The target is an HPF/RaiA family ribosome-associated protein from Lysobacter.

Target sequence: MPYTPEQIEAEFQRLSATLARVQARAGRGLDYELERRLDAHRRTLSDMVGADGAVLVLDTVNAGKQAMGQERPGDYLAAMETSRRTLALVLRRLRHRAEAA

Starting antibody Fv, numbered sequentially along each chain: VH: DVQLQESGPSLVKPSQTLSLTCSVTGDYNEFTPISWIRKFPGNRLEYMGYVVDDLYPFYNPSLKSRISITRDTSKNQYYLDLNSVTTEDTATYYCANAQYDYWGQGTLVTVSA VL: DIVLTQSPATLSVTPGNSVSLSCRASQSISDLLHWYQQKSHESPRLLIKYASTLVSGIPSRFSGSGSGTDFTLSINSVETEDFGMYFCQQLSGFPRTFGGGTKLEIK

Predicted complex (target, then binder):
């Protein structure tokens, strides 16, 4: 079942909002609810973007989880943001290709 | 169907740069991440990193200072450069797609004086 | 790094019998585990993704189960082409890591 570009963008924005909360709480220890939300985002967005995009979704979620558990989360936060931005670029390019067709 | 094939030298001297090419043919999507994985003697596998198209690559932290993974968009080829190699970098090197359901045949690289 | 411990290191089986291979993670990895088969002089072959999803084209005698830290690959009625190395891989932690493998050999 295909997903619309609008549905994919909405889920990406929900993931981004959860990651903003992760950044605000980084270094304060594990937060079970945020981990649960990240896992739900991973499953949903990975299904929407297909197997190739799922690698970036996975790495973004994993970096976020690691940032919560570390006293010095800076490297994980940087990895999280890099992966999120790369995913955003991939999604934009996929949308652009679909519109040109 | 996607086909991947590694190519490059089979012997590299210590302190040099190991350079490998992954050639991708078939039903290829430029947004497919291409990963590099190596297998050491003794059956230990190590994930090295990946790149998506010509975008920012992602590296195993243990290799971060020595590794470069890039893509030539005009030739549908991906490159692995590993700097300052030692005999501990002797391994069979593979490239694979994002889902790991297509792997190259692997290429053995021996690092020896 | 997340450590994956595979057991047993070697498993001898007569064709036609069923086996289970274990992979245990050093911390919870949810369902983020893949299983591979690798025969001598061949590339790894993905069998199971996300703990339990059988890859298209893989025989149905292969199945995967588990979540969290304990995972199992099961092979119903082992065939002669199933002998070789089996590896698990986790995709939850950075970097991704592999288990040390289980060798499945003829008894």
């Amino acid at each position: 079942m295909p997903y619309t570009p609008e549905q994919i963008e909405a889920e990406f924005q929900r993931l981004s909002a959860t990651l903003a909360r992760v950044q605000a709480r980084a270094g304060r220890g594990l937060d079970y609810e945020l981990e649960r939300r990240l896992d739900a985002h991973r499953r949903t967005l990975s299904d929407m973007v297909g197997a190739d995009g799922a690698v970036l979704v996975l790495d973004t979620v994993n970096a976020g989880k690691q940032a919560m558990g570390q006293e010095r989360p800076g490297d994980y936060l940087a990895a999280m943001e890099t992966s999120r931005r790369t995913l955003a670029l991939v999604l934009r390019r996929l949308r652009h290709r679909a519109e040109a067709a | 169907d996607v086909q991947l094939q590694e190519s490059g030298p089979s012997l590299v001297k210590p302190s040099q740069t190991l350079s490998l090419t992954c050639s991708v043919t078939g039903d290829y999507n430029e947004f497919t991440p291409i990963s590099w994985i190596r297998k050491f003697p003794g059956n230990r596998l190590e994930y090295m990193g990946y790149v998506v198209d010509d975008l920012y690559p992602f590296y195993n932290p243990s290799l971060k200072s020595r590794i470069s993974i890039t893509r030539d968009t005009s030739k549908n080829q991906y490159y692995l450069d590993l700097n300052s190699v030692t005999t501990e970098d002797t391994a069979t090197y593979y490239c694979a797609n994002a889902q790991y359901d297509y792997w190259g045949q692997g290429t053995l690289v021996t690092v020896s004086a | 790094d997340i450590v994956l411990t595979q057991s047993p290191a070697t498993l001898s089986v007569t064709p036609g019998n069923s086996v289970s291979l274990s992979c245990r993670a050093s911390q919870s990895i949810s369902d983020l585990l893949h299983w591979y088969q690798q025969k001598s002089h061949e590339s790894p072959r993905l069998l199971i993704k996300y703990a339990s999803t059988l890859v298209s084209g893989i025989p149905s005698r292969f199945s995967g189960s588990g979540s969290g830290t304990d995972f199992t690959l099961s092979i119903n009625s082992v065939e002669t082409e199933d002998f070789g190395m089996y590896f698990c891989q986790q995709l939850s932690g950075f970097p991704r890591t592999f288990g040390g493998g289980t060798k499945l050999e003829i008894k």

All structures and outcomes here come from computational prediction rather than measurement, so real binding may differ.

## Trial 1: VH Q99L

With VH Q99L, the modelled interface improved. This CDR-H3 position lay against target A51 both before and after, and leucine may suit that small nonpolar neighbour better than a polar amide does. VH N29 also gained a hydrogen bond to target D52, although VH T32 stopped packing against D52 and VL F94 lost its backbone hydrogen bond to target Q66. The change was carried forward.

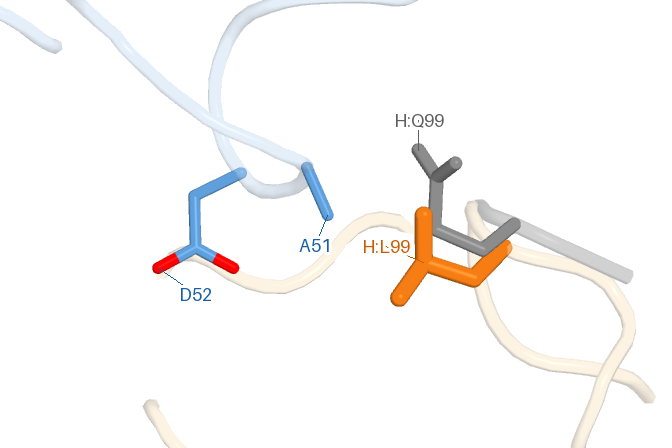
VH Q99L near target A51 and D52, with the old side chain gray, the new one orange and target residues blue. These views use one predicted model apiece and draw its polar contacts as dashes; the text goes by what most predictions agree on, which may be fewer bonds.

## Trial 2: VH N29Y + VL F94Y

VH N29Y + VL F94Y ranked lower than the best design so far. In CDR-H1, tyrosine replaced a hydrogen bond to target D52 with packing against D52 and R97. In CDR-L3, the other tyrosine reached target Y76 and A79, where phenylalanine had only grazed D59. Meanwhile VH F58 left target L56, T82 and T86 for D59 and A79. That shift may have outweighed the new packing, but neither change can be blamed individually.

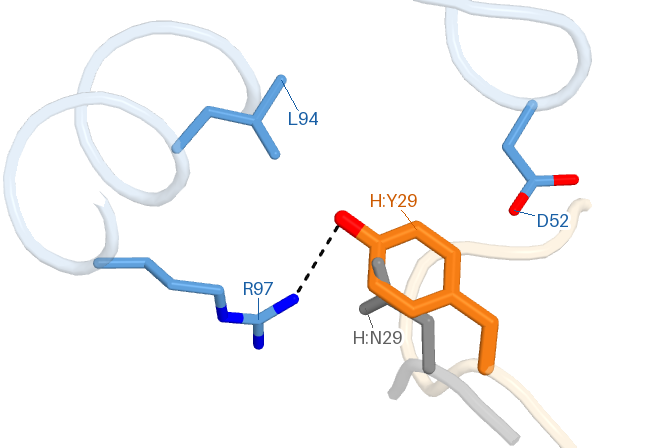
VH N29Y with target D52, L94 and R97.

## Trial 3: VH F31Q

Predicted affinity was much lower with VH F31Q. The phenylalanine had rested against target R93, L94 and R97, whereas glutamine kept only R93. The neighbouring salt bridge from VH E30 to R97 also disappeared. A leucine and the aliphatic stems of arginines make a good seat for an aromatic ring, which a flexible amide probably could not fill.

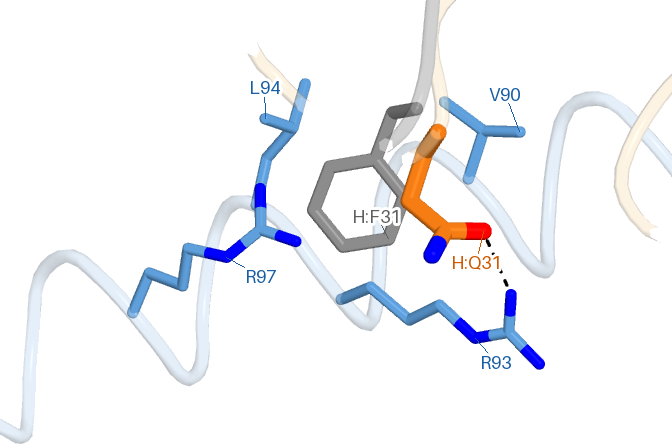
VH F31Q beside target V90, R93, L94 and R97.

## Trial 4: VL L91Q

The modelled interface deteriorated with VL L91Q. Like leucine, glutamine touched target L58 and made a backbone hydrogen bond to N62, so the local contacts explain little. A polar group may be a poorer partner for L58. CDR-H2 also rearranged, gaining contacts at target R85 and T86 while losing others at V55, L56 and T82.

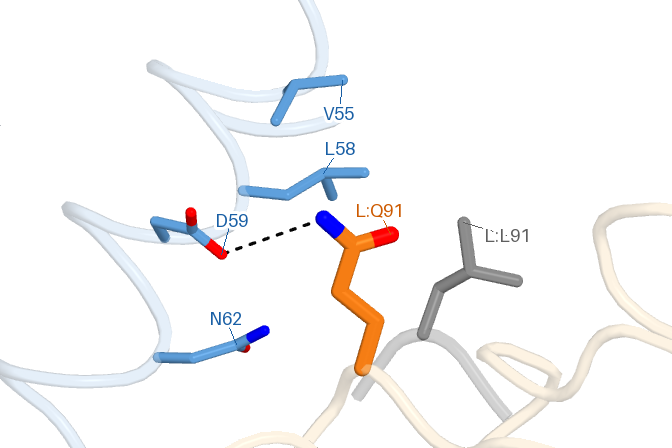
VL L91Q among target V55, L58, D59 and N62.

## Trial 5: VL R96K

VL R96K ranked far lower. The salt bridge to target D59 survived, so positive charge alone was evidently insufficient. Arginine's flat guanidinium can meet a carboxylate in a geometry that lysine cannot copy, and it may have helped position its neighbours: VL L91 lost target L58, although VL F94 gained contacts. These differences do not fully explain so large a drop.

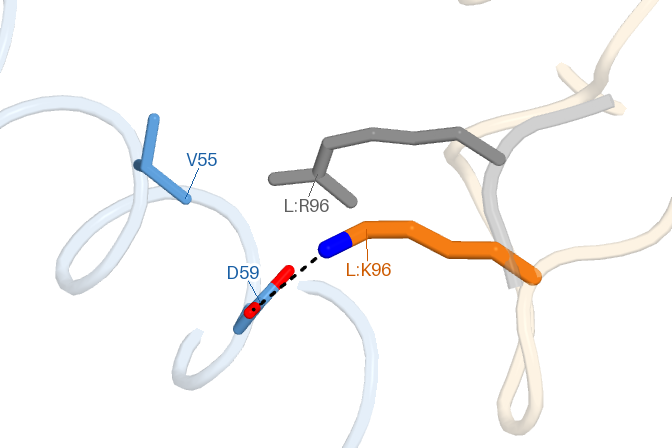
VL R96K with target V55 and D59.

## Trial 6: VL G93K + VL F94Y

Combining VL G93K + VL F94Y made predicted affinity much lower. Both original residues had been marginal at the interface. Lysine now lay against target Q66, and tyrosine reached Y76 and A79 and made a backbone hydrogen bond to Q66, while VH Y56 lost target T82. The added contacts leave the result unexplained. Removing glycine might have strained CDR-L3, but that change was not tested alone.

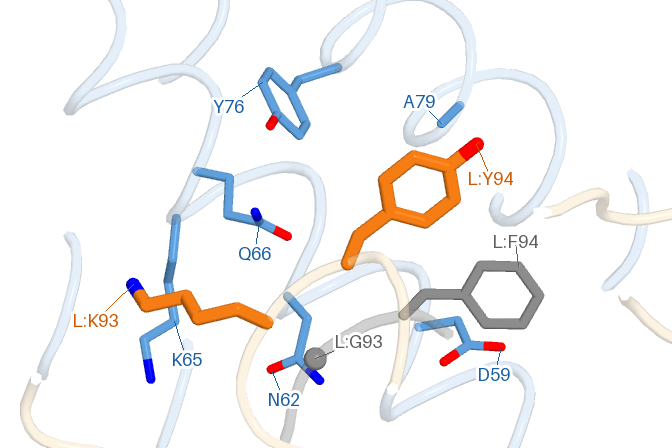
VL G93K + VL F94Y near target D59, N62, K65, Q66, Y76 and A79.

## Trial 7: VL L32W

After VL L32W, the modelled interface deteriorated sharply. The CDR-L1 leucine had packed against target L58, but the variant could not be placed reliably on the target. Tryptophan may be too bulky here, though there were no trustworthy new contacts to confirm it.

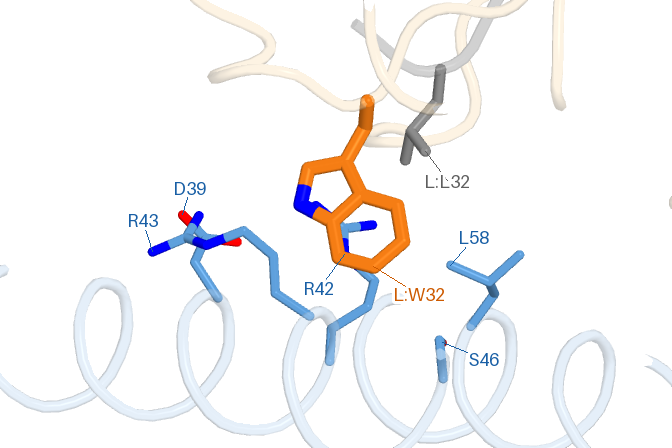
VL L32W with target D39, R42, R43, S46 and L58.

## Trial 8: VL F94A

VL F94A ranked far below the best design so far. Phenylalanine had only brushed target D59, and alanine only brushed Q66. The losses appeared on the other chain, where VH L55 left target L89 and R93, and VH F58 left T86. The ring may therefore support the neighbouring CDR-H2 loop despite making little contact with the target.

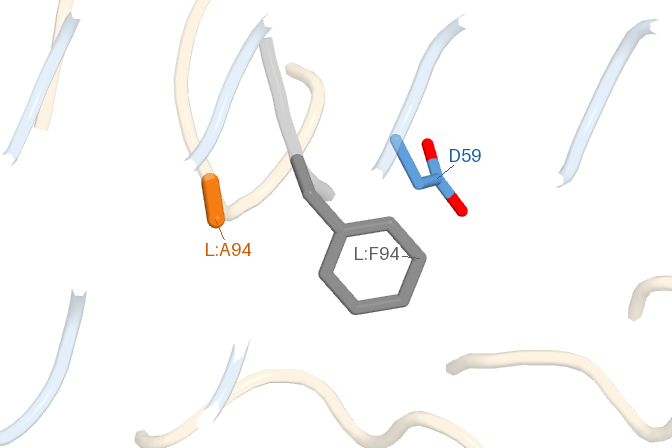
VL F94A near target D59.

## Trial 9: VH T32L + VH A98S

Predicted affinity fell steeply with VH T32L + VH A98S. Threonine had hydrogen-bonded to target D52, and alanine had sat just within reach of A51. Both changes thus bordered the same target loop, but the variant's placement was too uncertain to show what either did.

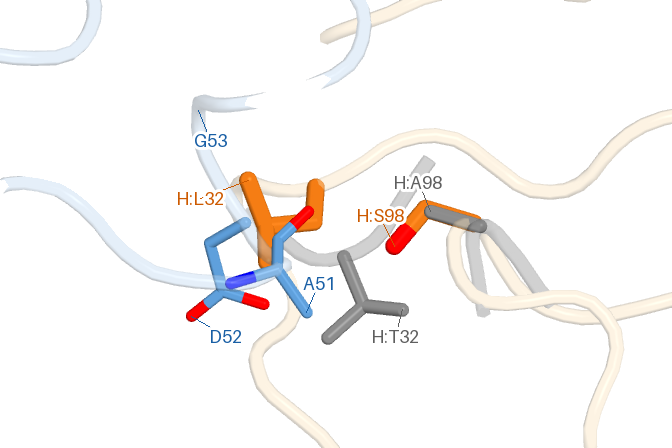
VH T32L + VH A98S near target A51, D52 and G53, with the variant laid onto the earlier design's pose.

## Trial 10: VH N29T

VH N29T ranked higher and joined VH Q99L in the best design so far. Threonine kept the hydrogen bond that asparagine had made to target D52, and the contacts showed no clear reason for the gain. Its shorter, branched side chain might hold that bond with less flexibility.

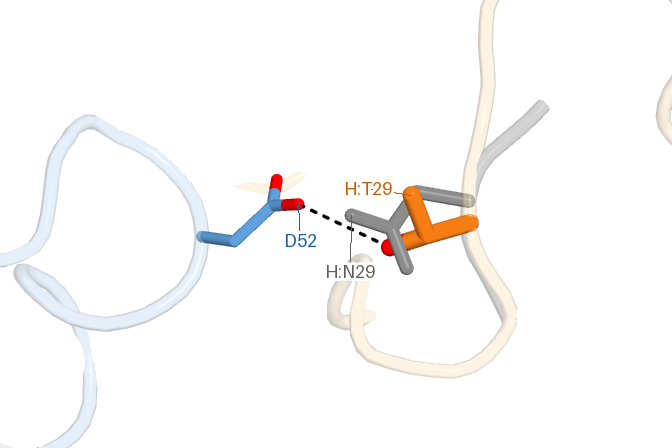
VH N29T beside target D52.

## Trial 11: VH A98V + VL L32I

The modelled interface deteriorated greatly with VH A98V + VL L32I. Alanine had lightly touched target A51, D52 and V55, but valine made no consistent contact. Isoleucine merely skimmed target L58 and nearby residues, where leucine had packed. VH F58 again slid off target L56, T82 and T86. Both new side chains branch close to the backbone, which may fit poorly here, though their effects cannot be separated.

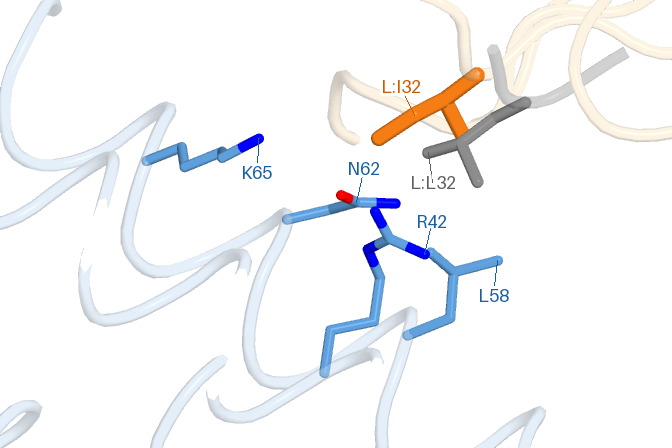
VL L32I with target R42, L58, N62 and K65.

## Trial 12: VH F58K

With VH F58K, predicted affinity was lower. The ring had covered target L56, T82, S83 and T86, and lysine gave these up for a salt bridge to D59. VL R96 already paired with that aspartate, so another charge probably offered less than the lost packing.

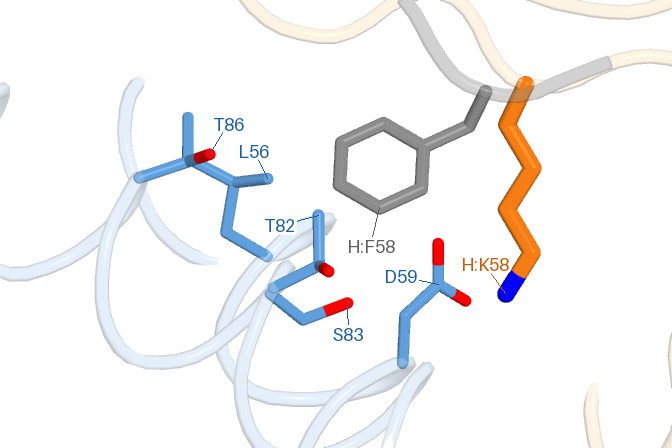
VH F58K among target L56, D59, T82, S83 and T86.

## Trial 13: VH D53N + VH D54E

VH D53N + VH D54E ranked much lower. Both CDR-H2 aspartates had formed salt bridges with target R93, and neither replacement held a stable contact, even though glutamate kept the charge. VH L55 also came away from target T86, L89 and R93. The loop likely depends on charge, side-chain length or both.

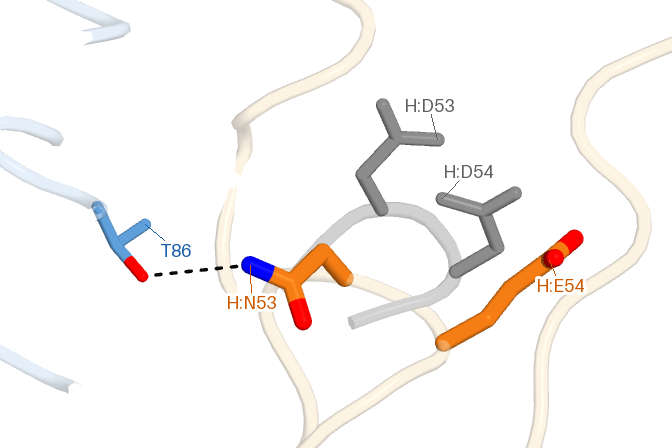
VH D53N + VH D54E near target T86, with the old binder laid onto the new pose.

## Trial 14: VH L55P

VH L55P caused a large deterioration in the modelled interface. Leucine had nestled against target T86, L89 and R93, while proline had no lasting contact. VH D54 also lost its salt bridge to R93. Proline lacks leucine's reach and restricts the backbone, and either could have mattered.

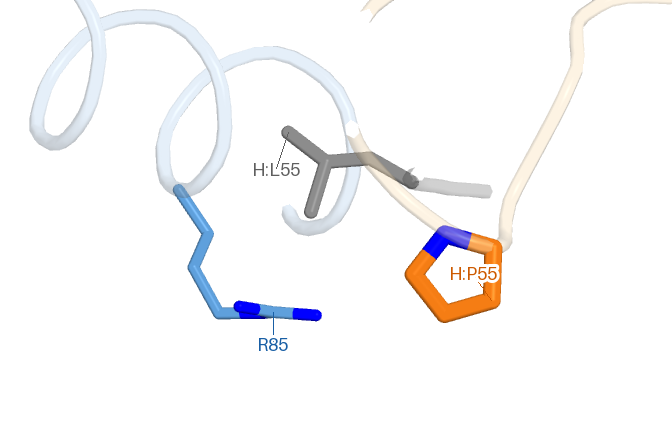
VH L55P near target R85, with the old binder laid onto the new pose.

## Trial 15: VH L55N

Predicted affinity was far lower with VH L55N. Asparagine likewise failed to hold the leucine's contacts, and VH Y56 moved from target T82 to T86 and L89 without making up the loss. Since asparagine leaves the backbone flexible, missing hydrophobic packing is the simpler explanation for both this result and the proline's.

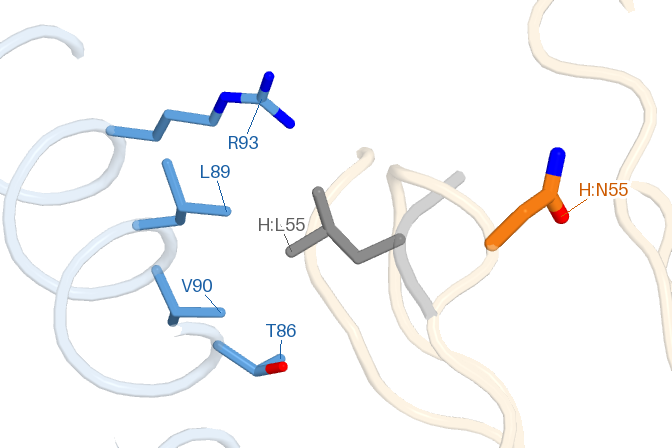
VH L55N with target T86, L89, V90 and R93.

## Trial 16: VH L55D + VH Y56F

VH L55D + VH Y56F ranked far lower. Aspartate found no steady partner, even with target R93 nearby. Phenylalanine settled against target T86 and L89, whereas tyrosine had contacted T82. The result fits a need for leucine's packing at VH 55, although the effect of VH Y56F alone remains unknown.

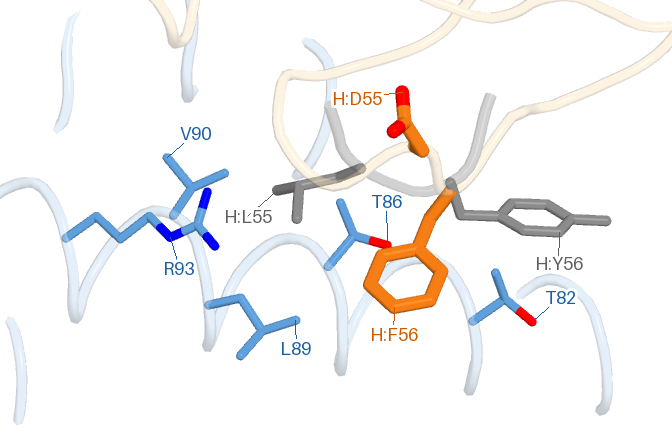
VH L55D + VH Y56F beside target T82, T86, L89, V90 and R93.

## Trial 17: VH E30W + VH T32F

With VH E30W + VH T32F, the modelled interface improved, and both changes were kept. Tryptophan exchanged the salt bridge to target R97 for packing against it. Phenylalanine lost threonine's packing against target D52, but VH W30, F31 and F32 all now made backbone hydrogen bonds to that aspartate. Target V55 lost VH P33 and gained VH A98. The aromatic pair may have shaped CDR-H1 to cradle D52, though neither change earns the credit alone.

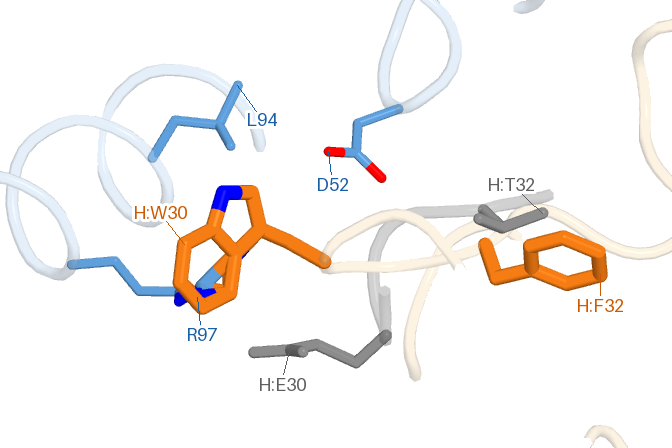
VH E30W + VH T32F near target D52, L94 and R97, with the old binder laid onto the new pose.

## The final design and what the target favors

The best design overall carried VH N29T + VH E30W + VH T32F + VH Q99L. It ranked far higher than the start, with a confidently predicted interface.

Final sequence: VH: DVQLQESGPSLVKPSQTLSLTCSVTGDYTWFFPISWIRKFPGNRLEYMGYVVDDLYPFYNPSLKSRISITRDTSKNQYYLDLNSVTTEDTATYYCANALYDYWGQGTLVTVSA VL: DIVLTQSPATLSVTPGNSVSLSCRASQSISDLLHWYQQKSHESPRLLIKYASTLVSGIPSRFSGSGSGTDFTLSINSVETEDFGMYFCQQLSGFPRTFGGGTKLEIK

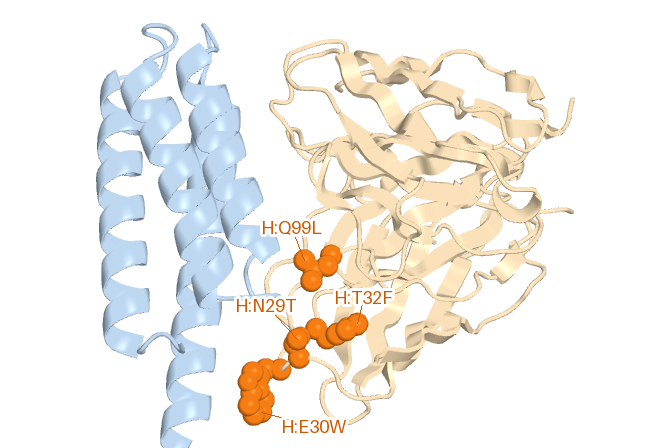
The final complex, with the target pale blue, the binder pale orange and the side chains that differ from the start as orange spheres.

Around the target's A51–D52 loop, the predictions favor leucine at VH 99, threonine at VH 29, and aromatics at VH 30–32 with their backbone bonded to D52. Along the helical surface from target T82 to R97, they favor phenylalanine at VH 31 and 58, leucine at VH 55, and aspartates at VH 53 and 54 facing R93. Target L58 is best met by leucines at VL 32 and 91, and D59 by arginine at VL 96, alongside VH Y50, which was never varied.

The predictions argue against polar replacements at the hydrophobic packing positions, proline at VH 55, tryptophan at VL 32 and lysine at VL 96. They also discourage trimming VL F94 just because it makes little contact, or giving up the packing of VH F58 for an extra salt bridge.